# Designing a minibinder against a DUF1491 protein

The target is a DUF1491 domain-containing protein from Hyphomonadaceae, or possibly one domain of it. The site spans strands, helices and loops, combining a nonpolar stretch with nearby charged residues. The binder has 78 residues and three helices.

Target sequence: MPTQIWVEALIRRAQLAGAAGFVVHAGDAARGDVVIKVADLSGGARVYVPRTGMDGCRRFAALDAQGVGPDEASADDYFNRARQRDADVWLVEIEDPQGRHFLTEPVEP

Starting binder: QSYYKYYYEKYGGEFDAMSAVHVLDNAEIIGWSREEILKQFDRRRGKALKAAKGDEEKIKKIIELYEEVKKRIKEKYN

Co-folded model of the target and the binder:
């Protein structure tokens, strides 16, 4: 699945549940990597990045243990660093007071 | 069909201010009031300008896009 289509589907899932979705930076449409920020609109945020599972399937990990979050400023700092490292990366923000990420892949603790 | 896709094609996909156009898609799908749409629009504009960090070329493009989006908001939700 092209990255742009995957991102559009993620944002649509969020919107249908009443959460807002935004592309902060558009990366390579076919094969760009993705970084997902979920902001709770109360000053908190979490960042999710893709990982390869033991079965070779994609999953996501929250970056809490690496000091990204729980404040939105640290999540924004990570977004800036990711953008500088990889111009082809997609930076996606979901805004939801419940902090939902709407990912369909497994999410590691 | 979506506002994001229309503006993505118009601006070539490399324009970091694309989040403004999601205000239009979000508003339609979620059902935001006109007041909430304008509040969200102003907030996204502020974030985009802050991220540009004084880059005059980016700032000019952000202003142009956001003025176009604001006009659409006024026309559709007036």
């Amino acid at each position: 699945m092209p990255t742009q289509i995957w991102v559009e589907a993620l944002i649509r899932r969020a919107q249908l549940a009443g959460a807002a979705g935004f592309v902060v930076h558009a990366g390579d449409a076919a094969r760009g990597d993705v970084v997902i920020k979920v902001a709770d609109l109360s000053g908190g945020a979490r960042v999710y990045v893709p990982r390869t599972g033991m079965d070779g399937c994609r999953r996501f990990a929250a970056l809490d243990a690496q000091g990204v979050g729980p404040d939105e400023a640290s999540a924004d700092d990570y977004f800036n660093r990711a953008r500088q490292r990889d111009a082809d990366v997609w930076l996606v923000e979901i805004e939801d007071p419940q902090g939902r990420h709407f990912l369909t892949e497994p999410v590691e603790p | 069909q979506s506002y994001y896709k229309y503006y993505y094609e118009k601006y070539g996909g490399e324009f970091d201010a694309m989040s403004a156009v999601h205000v239009l898609d979000n508003a339609e799908i979620i059902g935001w009031s006109r007041e909430e749409i304008l509040k969200q629009f102003d907030r996204r504009r502020g974030k985009a300008l802050k991220a540009a960090k004084g880059d005059e070329e980016k700032i000019k493009k952000i202003i142009e896009l956001y003025e176009e989006v604001k006009k659409r908001i006024k026309e559709k939700y007036n």

All structures and binding outcomes here come from computation; none has been measured. Each variant is compared with the template, the best design so far. Residues belong to the binder unless marked as the target's.

## 1. Tyr4Leu/Asp16Ser/Trp32Phe

Tyr4 rests on target Val23, Asp16 hydrogen-bonds to target His25, and Trp32 lies against target Ala20. What happens when all three shrink?

Result: The predicted effect is strongly negative. The variant has no reliable placement, so the cause cannot be traced.

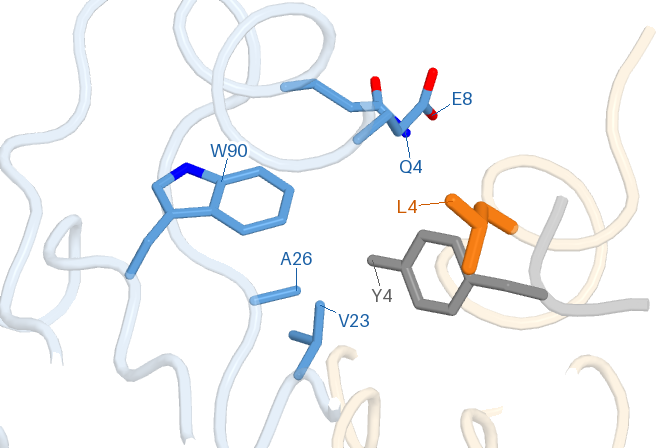
Tyr4Leu overlaid on the template's pose near target Glu8 and Val23, with the old side chain gray, the new orange and target residues blue. The close-ups each come from a single predicted structure, whose polar contacts are dashed; the description keeps to bonds found in a majority of the models.

## 2. Gly13Tyr

Gly13, in a loop, makes no lasting target contact. What does an aromatic ring do here?

Result: The predicted effect is positive, and Tyr13 enters the template. It packs against target Ala26, plausibly adding nonpolar contact, while Arg43 and Lys47 gain salt bridges to target Glu72 and Asp76, respectively.

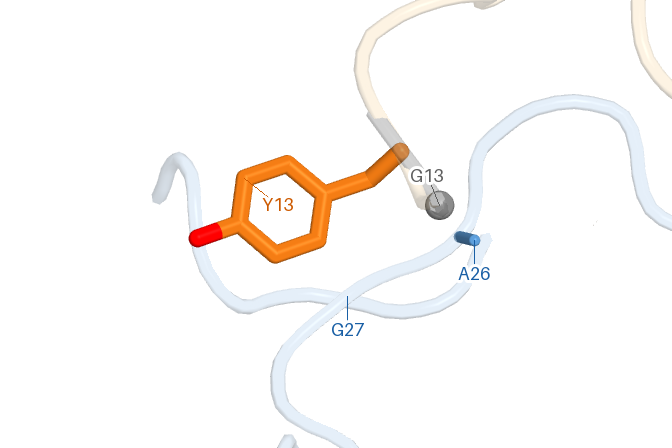
Gly13Tyr beside target Ala26 and Gly27.

## 3. Tyr4Lys/Asp25Gln

Tyr4 covers target Val23, and Asp25 grazes target Gln15. How do lysine and glutamine compare?

Result: This pair has a large negative predicted effect. Lys4 pairs with target Glu8 but leaves Val23, Gln25 makes no lasting contact, and Tyr8 and Asp16 lose their partners. The new salt bridge may be poor compensation for lost packing.

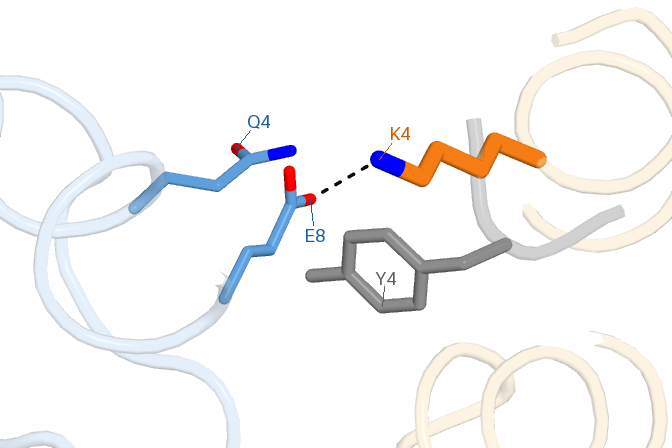
Tyr4Lys near target Gln4 and Glu8, with the template overlaid on the variant's pose.

## 4. Tyr8Leu/Asp25Val/Arg44Ala

Tyr8 touches target Ala26, and Asp25 brushes target Gln15. Arg44 lies on target Phe22 and forms salt bridges with target Glu93 and Glu95. Can aliphatic residues serve instead?

Result: The prediction is sharply negative, with no dependable pose. Removing Arg44's charge and reach is one possible cause.

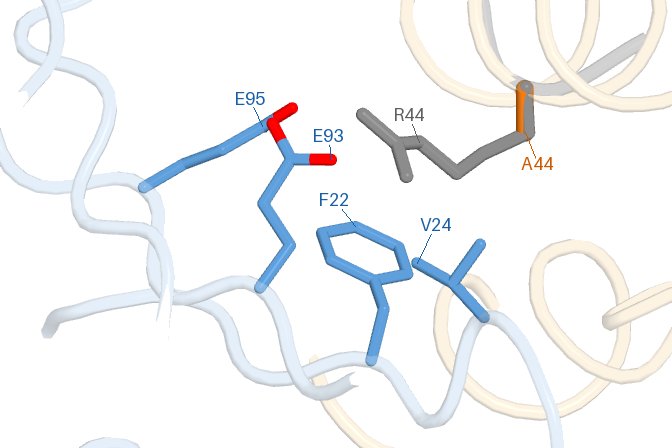
Arg44Ala overlaid on the template's pose near target Phe22, Glu93 and Glu95.

## 5. Tyr13Pro

Tyr13 sits against target Ala26. How does proline fare in this loop?

Result: The predicted effect is negative and large. Pro13 has no steady contact, and the binder adopts a different pose. This particular template may depend on the tyrosine's packing or on the loop's shape.

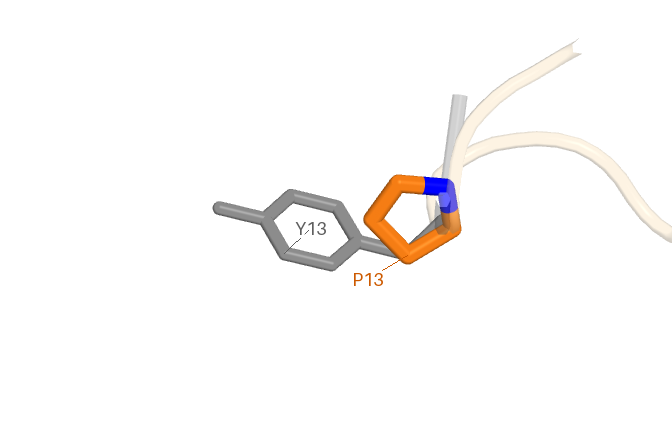
Tyr13Pro with the template overlaid on the variant's pose and no target residue near enough to draw.

## 6. Lys5Arg/Ser19Pro/Gln40Arg

Lys5 has no regular partner. Ser19 touches target Phe22 and makes a backbone hydrogen bond with target Val23, while Gln40 hydrogen-bonds to target Glu95. What do two arginines and a proline bring?

Result: A strongly positive predicted effect makes this the template. Arg5 and Arg40 form salt bridges with target Glu8 and Glu95, respectively. Pro19 stays on Phe22 without the hydrogen bond, and Tyr8 leaves target Ala26. Better charge pairing is a likely reason, though no replacement is tested alone.

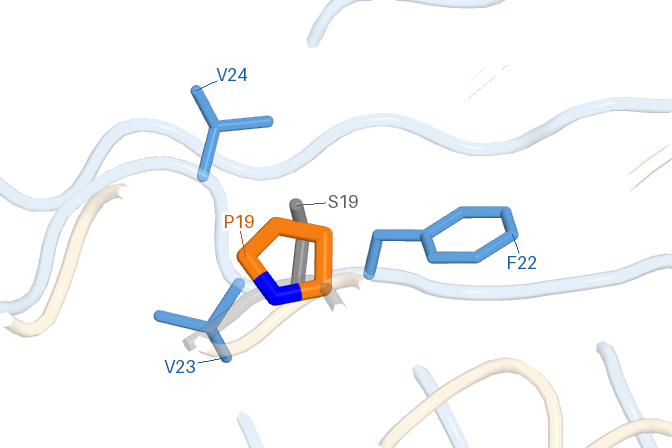
Ser19Pro beside target Phe22, Val23 and Val24.

## 7. Phe15Met/Lys47Glu

Phe15 has no lasting contact. Lys47 pairs with target Glu72 and Asp76 but also sits near the positive target Lys37. What follows from methionine plus a charge reversal?

Result: The predicted effect is negative. Met15 reaches target Ala26, but Glu47 now faces the like charges of Glu72 and Asp76, and repulsion probably outweighs the added packing.

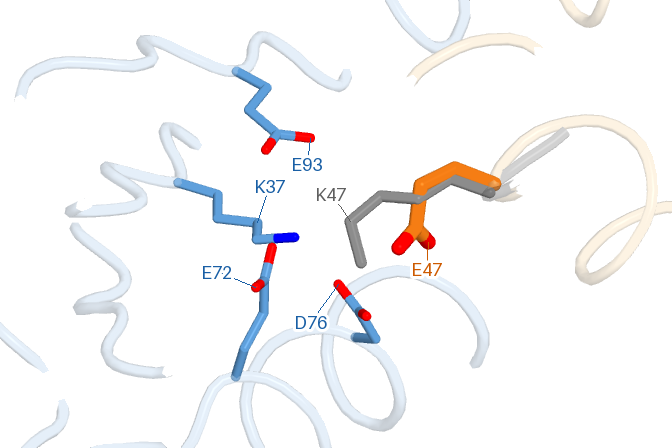
Lys47Glu among target Lys37, Glu72, Asp76 and Glu93.

## 8. Asp16Gln/Pro19Ile/Arg44Ala

Asp16 engages target His25 and Arg83, Pro19 touches target Phe22, and Arg44 spans target Phe22, Glu93 and Glu95. How does trading two charges and the proline turn out?

Result: Predicted binding takes a strongly negative turn. Ile19 adds contact with target Val24, but Gln16 and Ala44 only skim the surface, and Lys47 shifts from target Glu72 and Asp76 to Glu93. Lost salt bridges likely contribute.

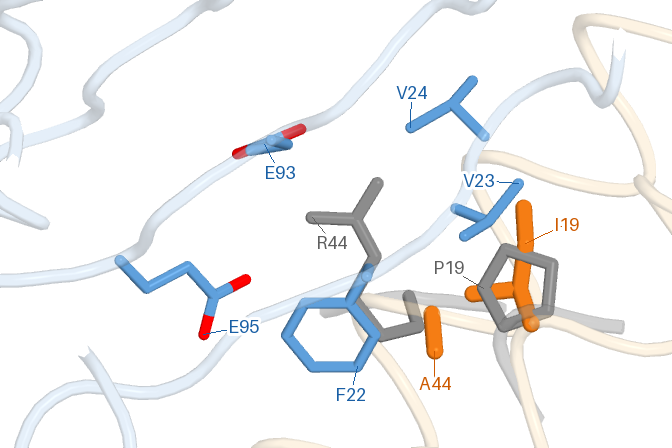
Pro19Ile and Arg44Ala near target Phe22, Val24, Glu93 and Glu95.

## 9. Tyr13Pro/His22Gln

In the current template, Tyr13 has no steady contact, and His22 lies on target Phe22 and Val23. What do proline and glutamine do together?

Result: The predicted effect is positive, and both replacements carry forward. Gln22 keeps the packing and hydrogen-bonds to the backbone of target Val23, as an amide is well suited to do. Pro13 grazes target Ala26, and Tyr4 and Tyr8 gain contacts with target Glu8 and Gln4, respectively. Unlike in variant 5, proline displaces a tyrosine already out of contact, which may explain why it is tolerated.

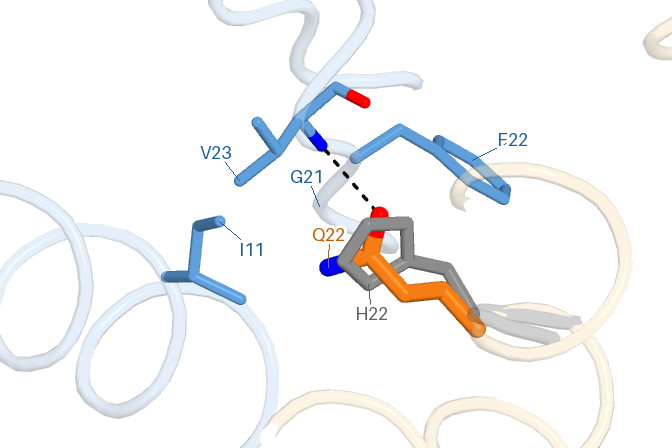
His22Gln beside target Ile11, Gly21, Phe22 and Val23.

## 10. Tyr8Glu/Gln22Phe/Arg43Lys

Tyr8 touches target Gln4, and Gln22 bonds to the backbone of target Val23. Arg43 rests on target Leu41 and pairs with target Glu72, Glu93 and Glu95. How does this combination compare?

Result: The effect on predicted binding is strongly negative, and no pose is trustworthy. Phenylalanine cannot make Gln22's hydrogen bond, and lysine bridges acids less readily than arginine; either could matter.

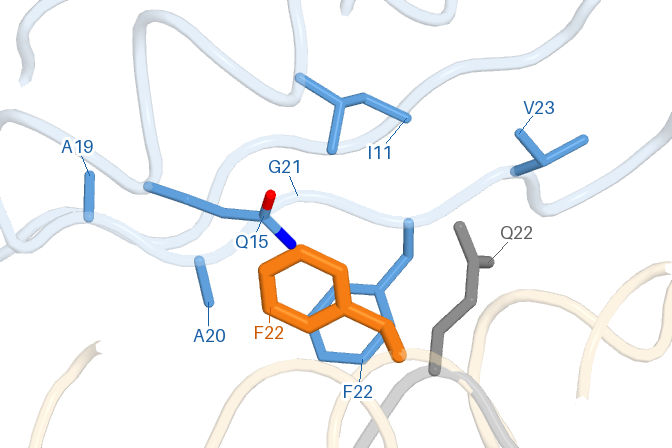
Gln22Phe overlaid on the template's pose near target Ile11, Phe22 and Val23.

## 11. Tyr4Ile/Pro13Ala/Ile30Leu

Tyr4 contacts target Glu8 and Val23, Pro13 brushes target Ala26, and Ile30 covers target Gly18, Ala19 and Ala20. What comes of these aliphatic replacements?

Result: Their predicted effect is negative. Leu30 adds target Gln15, but Ile4 and Ala13 lose touch, and Arg5 and Tyr8 lose their partners. The first helix may need tyrosine's reach at position 4.

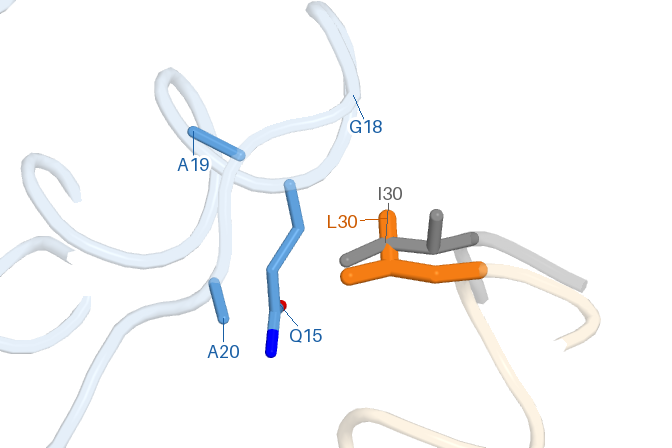
Ile30Leu beside target Gln15, Gly18, Ala19 and Ala20.

## 12. Tyr8Phe/Met18Ile

Tyr8 rests on target Gln4, while Met18 just reaches target Val23. Do conservative replacements matter?

Result: They have a negative predicted effect. Ile18 remains marginal, Phe8 contacts target Ala26 instead of Gln4, and Tyr4 leaves target Glu8. Tyr8's hydroxyl may help position this helix.

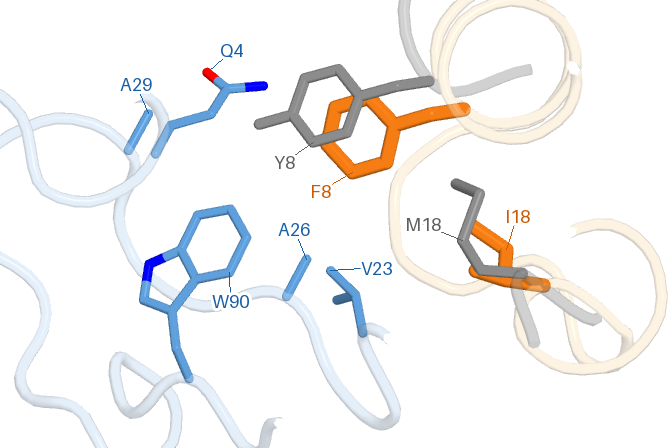
Tyr8Phe and Met18Ile near target Gln4, Val23 and Ala26.

## 13. Gln22Arg/Arg44Glu

Gln22 sits on target Phe22 and Val23, and Arg44 pairs with target Glu93 and Glu95. What if one gains a charge and the other reverses it?

Result: The predicted effect is heavily negative, leaving the placement uncertain. Glu44 would probably repel those glutamates, and Arg22 may fit the nonpolar strand poorly.

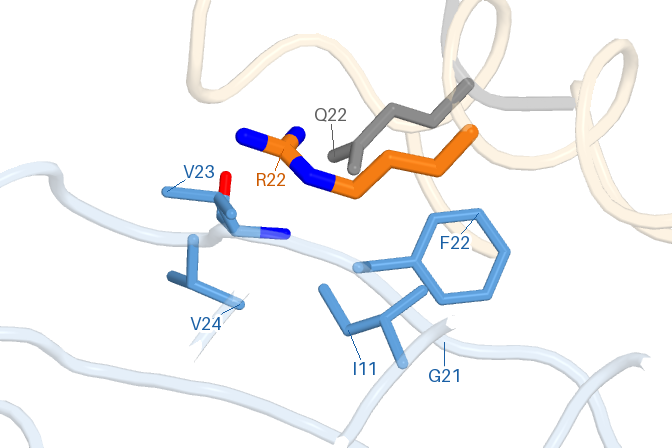
Gln22Arg overlaid on the template's pose near target Ile11, Phe22 and Val23.

## 14. Arg44Met

Arg44 combines packing on target Phe22 with salt bridges to target Glu93 and Glu95. How does a long, neutral side chain compare?

Result: The predicted effect is negative. Met44 retains Phe22 but loses the salt bridges, and several first-helix contacts also disappear. This lone replacement suggests that the charge matters beyond the packing.

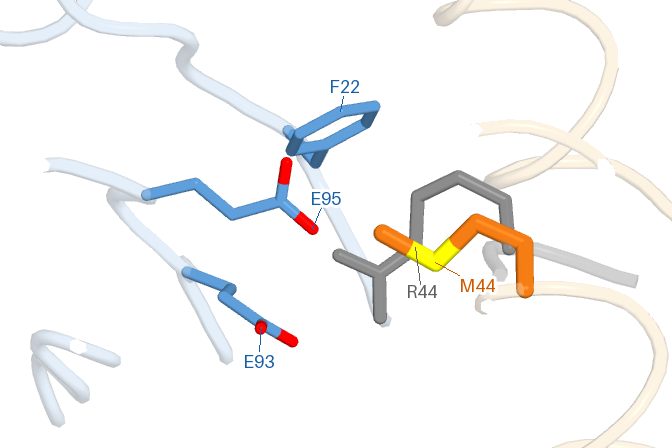
Arg44Met beside target Phe22, Glu93 and Glu95.

## 15. Tyr8Thr/Pro19Phe/Gln22Lys

Tyr8 meets target Gln4, Pro19 meets target Phe22, and Gln22 bonds to the backbone of target Val23. What does reshaping these positions do?

Result: A large negative effect is predicted. Phe19 adds target Val24, but Lys22 keeps only Phe22, and Tyr4, Arg5 and Thr8 all lose their contacts. The missing hydrogen bond and loosened first helix probably both count.

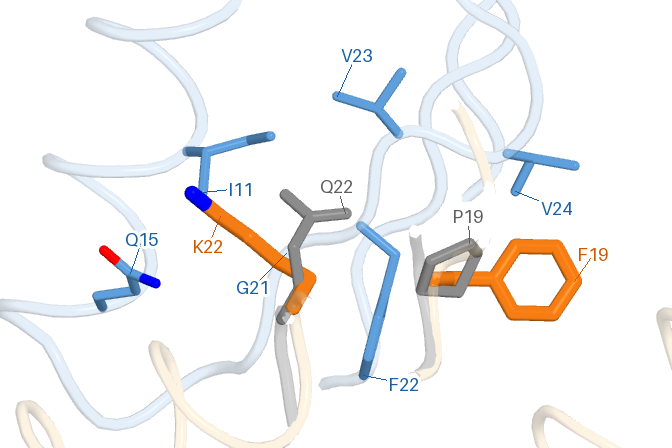
Gln22Lys and Pro19Phe near target Phe22, Val23 and Val24.

## 16. Asn26Gln/Arg43Phe/Arg44Gln

Asn26 hydrogen-bonds to target Gln15 and the backbone of target Gly21. Arg43 and Arg44 engage target acids including Glu93 and Glu95. How do a longer amide and two neutral residues perform?

Result: The prediction is strongly negative. Gln26 preserves the hydrogen bonds, and Phe43 and Gln44 still reach Glu95, so the vanished salt bridges are the likelier cause.

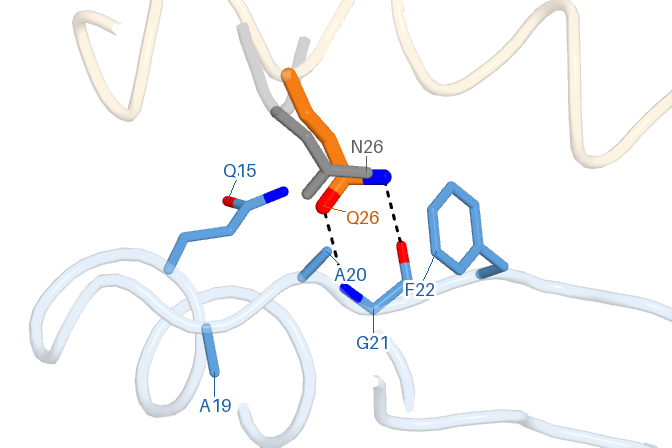
Asn26Gln beside target Gln15, Ala20 and Gly21.

## 17. Arg5Val/Ile29Thr/Ile30Leu

Arg5 pairs with target Glu8, Ile29 touches target Gln15, and Ile30 covers target Gly18 through Ala20. What do valine, threonine and leucine change?

Result: The predicted effect is negative. Thr29 and Leu30 both contact Gln15, but Val5, Tyr4 and Tyr8 lose touch with the target. Arg5's salt bridge may help hold the first helix down.

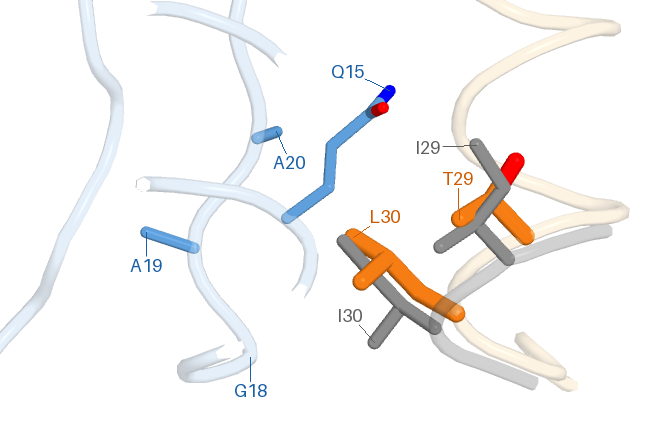
Ile30Leu and Ile29Thr near target Gln15, Gly18, Ala19 and Ala20.

## What this target wants from a binder

Variant 9 is the best design overall, with a confidently modelled interface and a large predicted gain over the start. It carries Lys5Arg/Gly13Pro/Ser19Pro/His22Gln/Gln40Arg.

Final binder: QSYYRYYYEKYGPEFDAMPAVQVLDNAEIIGWSREEILKRFDRRRGKALKAAKGDEEKIKKIIELYEEVKKRIKEKYN

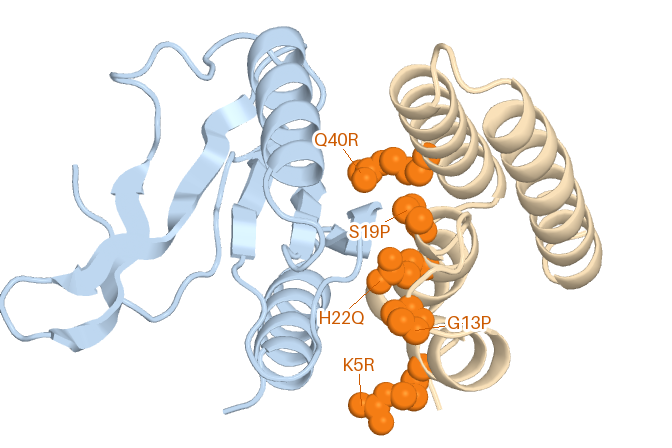
The final complex, with the target pale blue, the binder pale orange and side chains that differ from the start as orange spheres.

On the first helix, the predictions favor tyrosines at 4 and 8 against target Gln4, Glu8 and Val23, with Arg5 pairing with Glu8. In the middle, they favor amides at 22 and 26 that bond to the target strand's backbone. Around these, nonpolar Pro19, Val23, Ile29, Ile30 and Trp32 cover target Gln15 and Gly18 through Phe22. On the third helix, they favor long, positive side chains at 40, 43, 44 and 47, facing target Glu72, Asp76, Glu93 and Glu95.

The predictions argue against neutral or acidic residues at 43, 44 and 47, smaller residues at 4 and 8, and aromatic or long basic replacements for Gln22. Most of these preferences are inferred from combined replacements; the one for Arg44 also has support from a single change.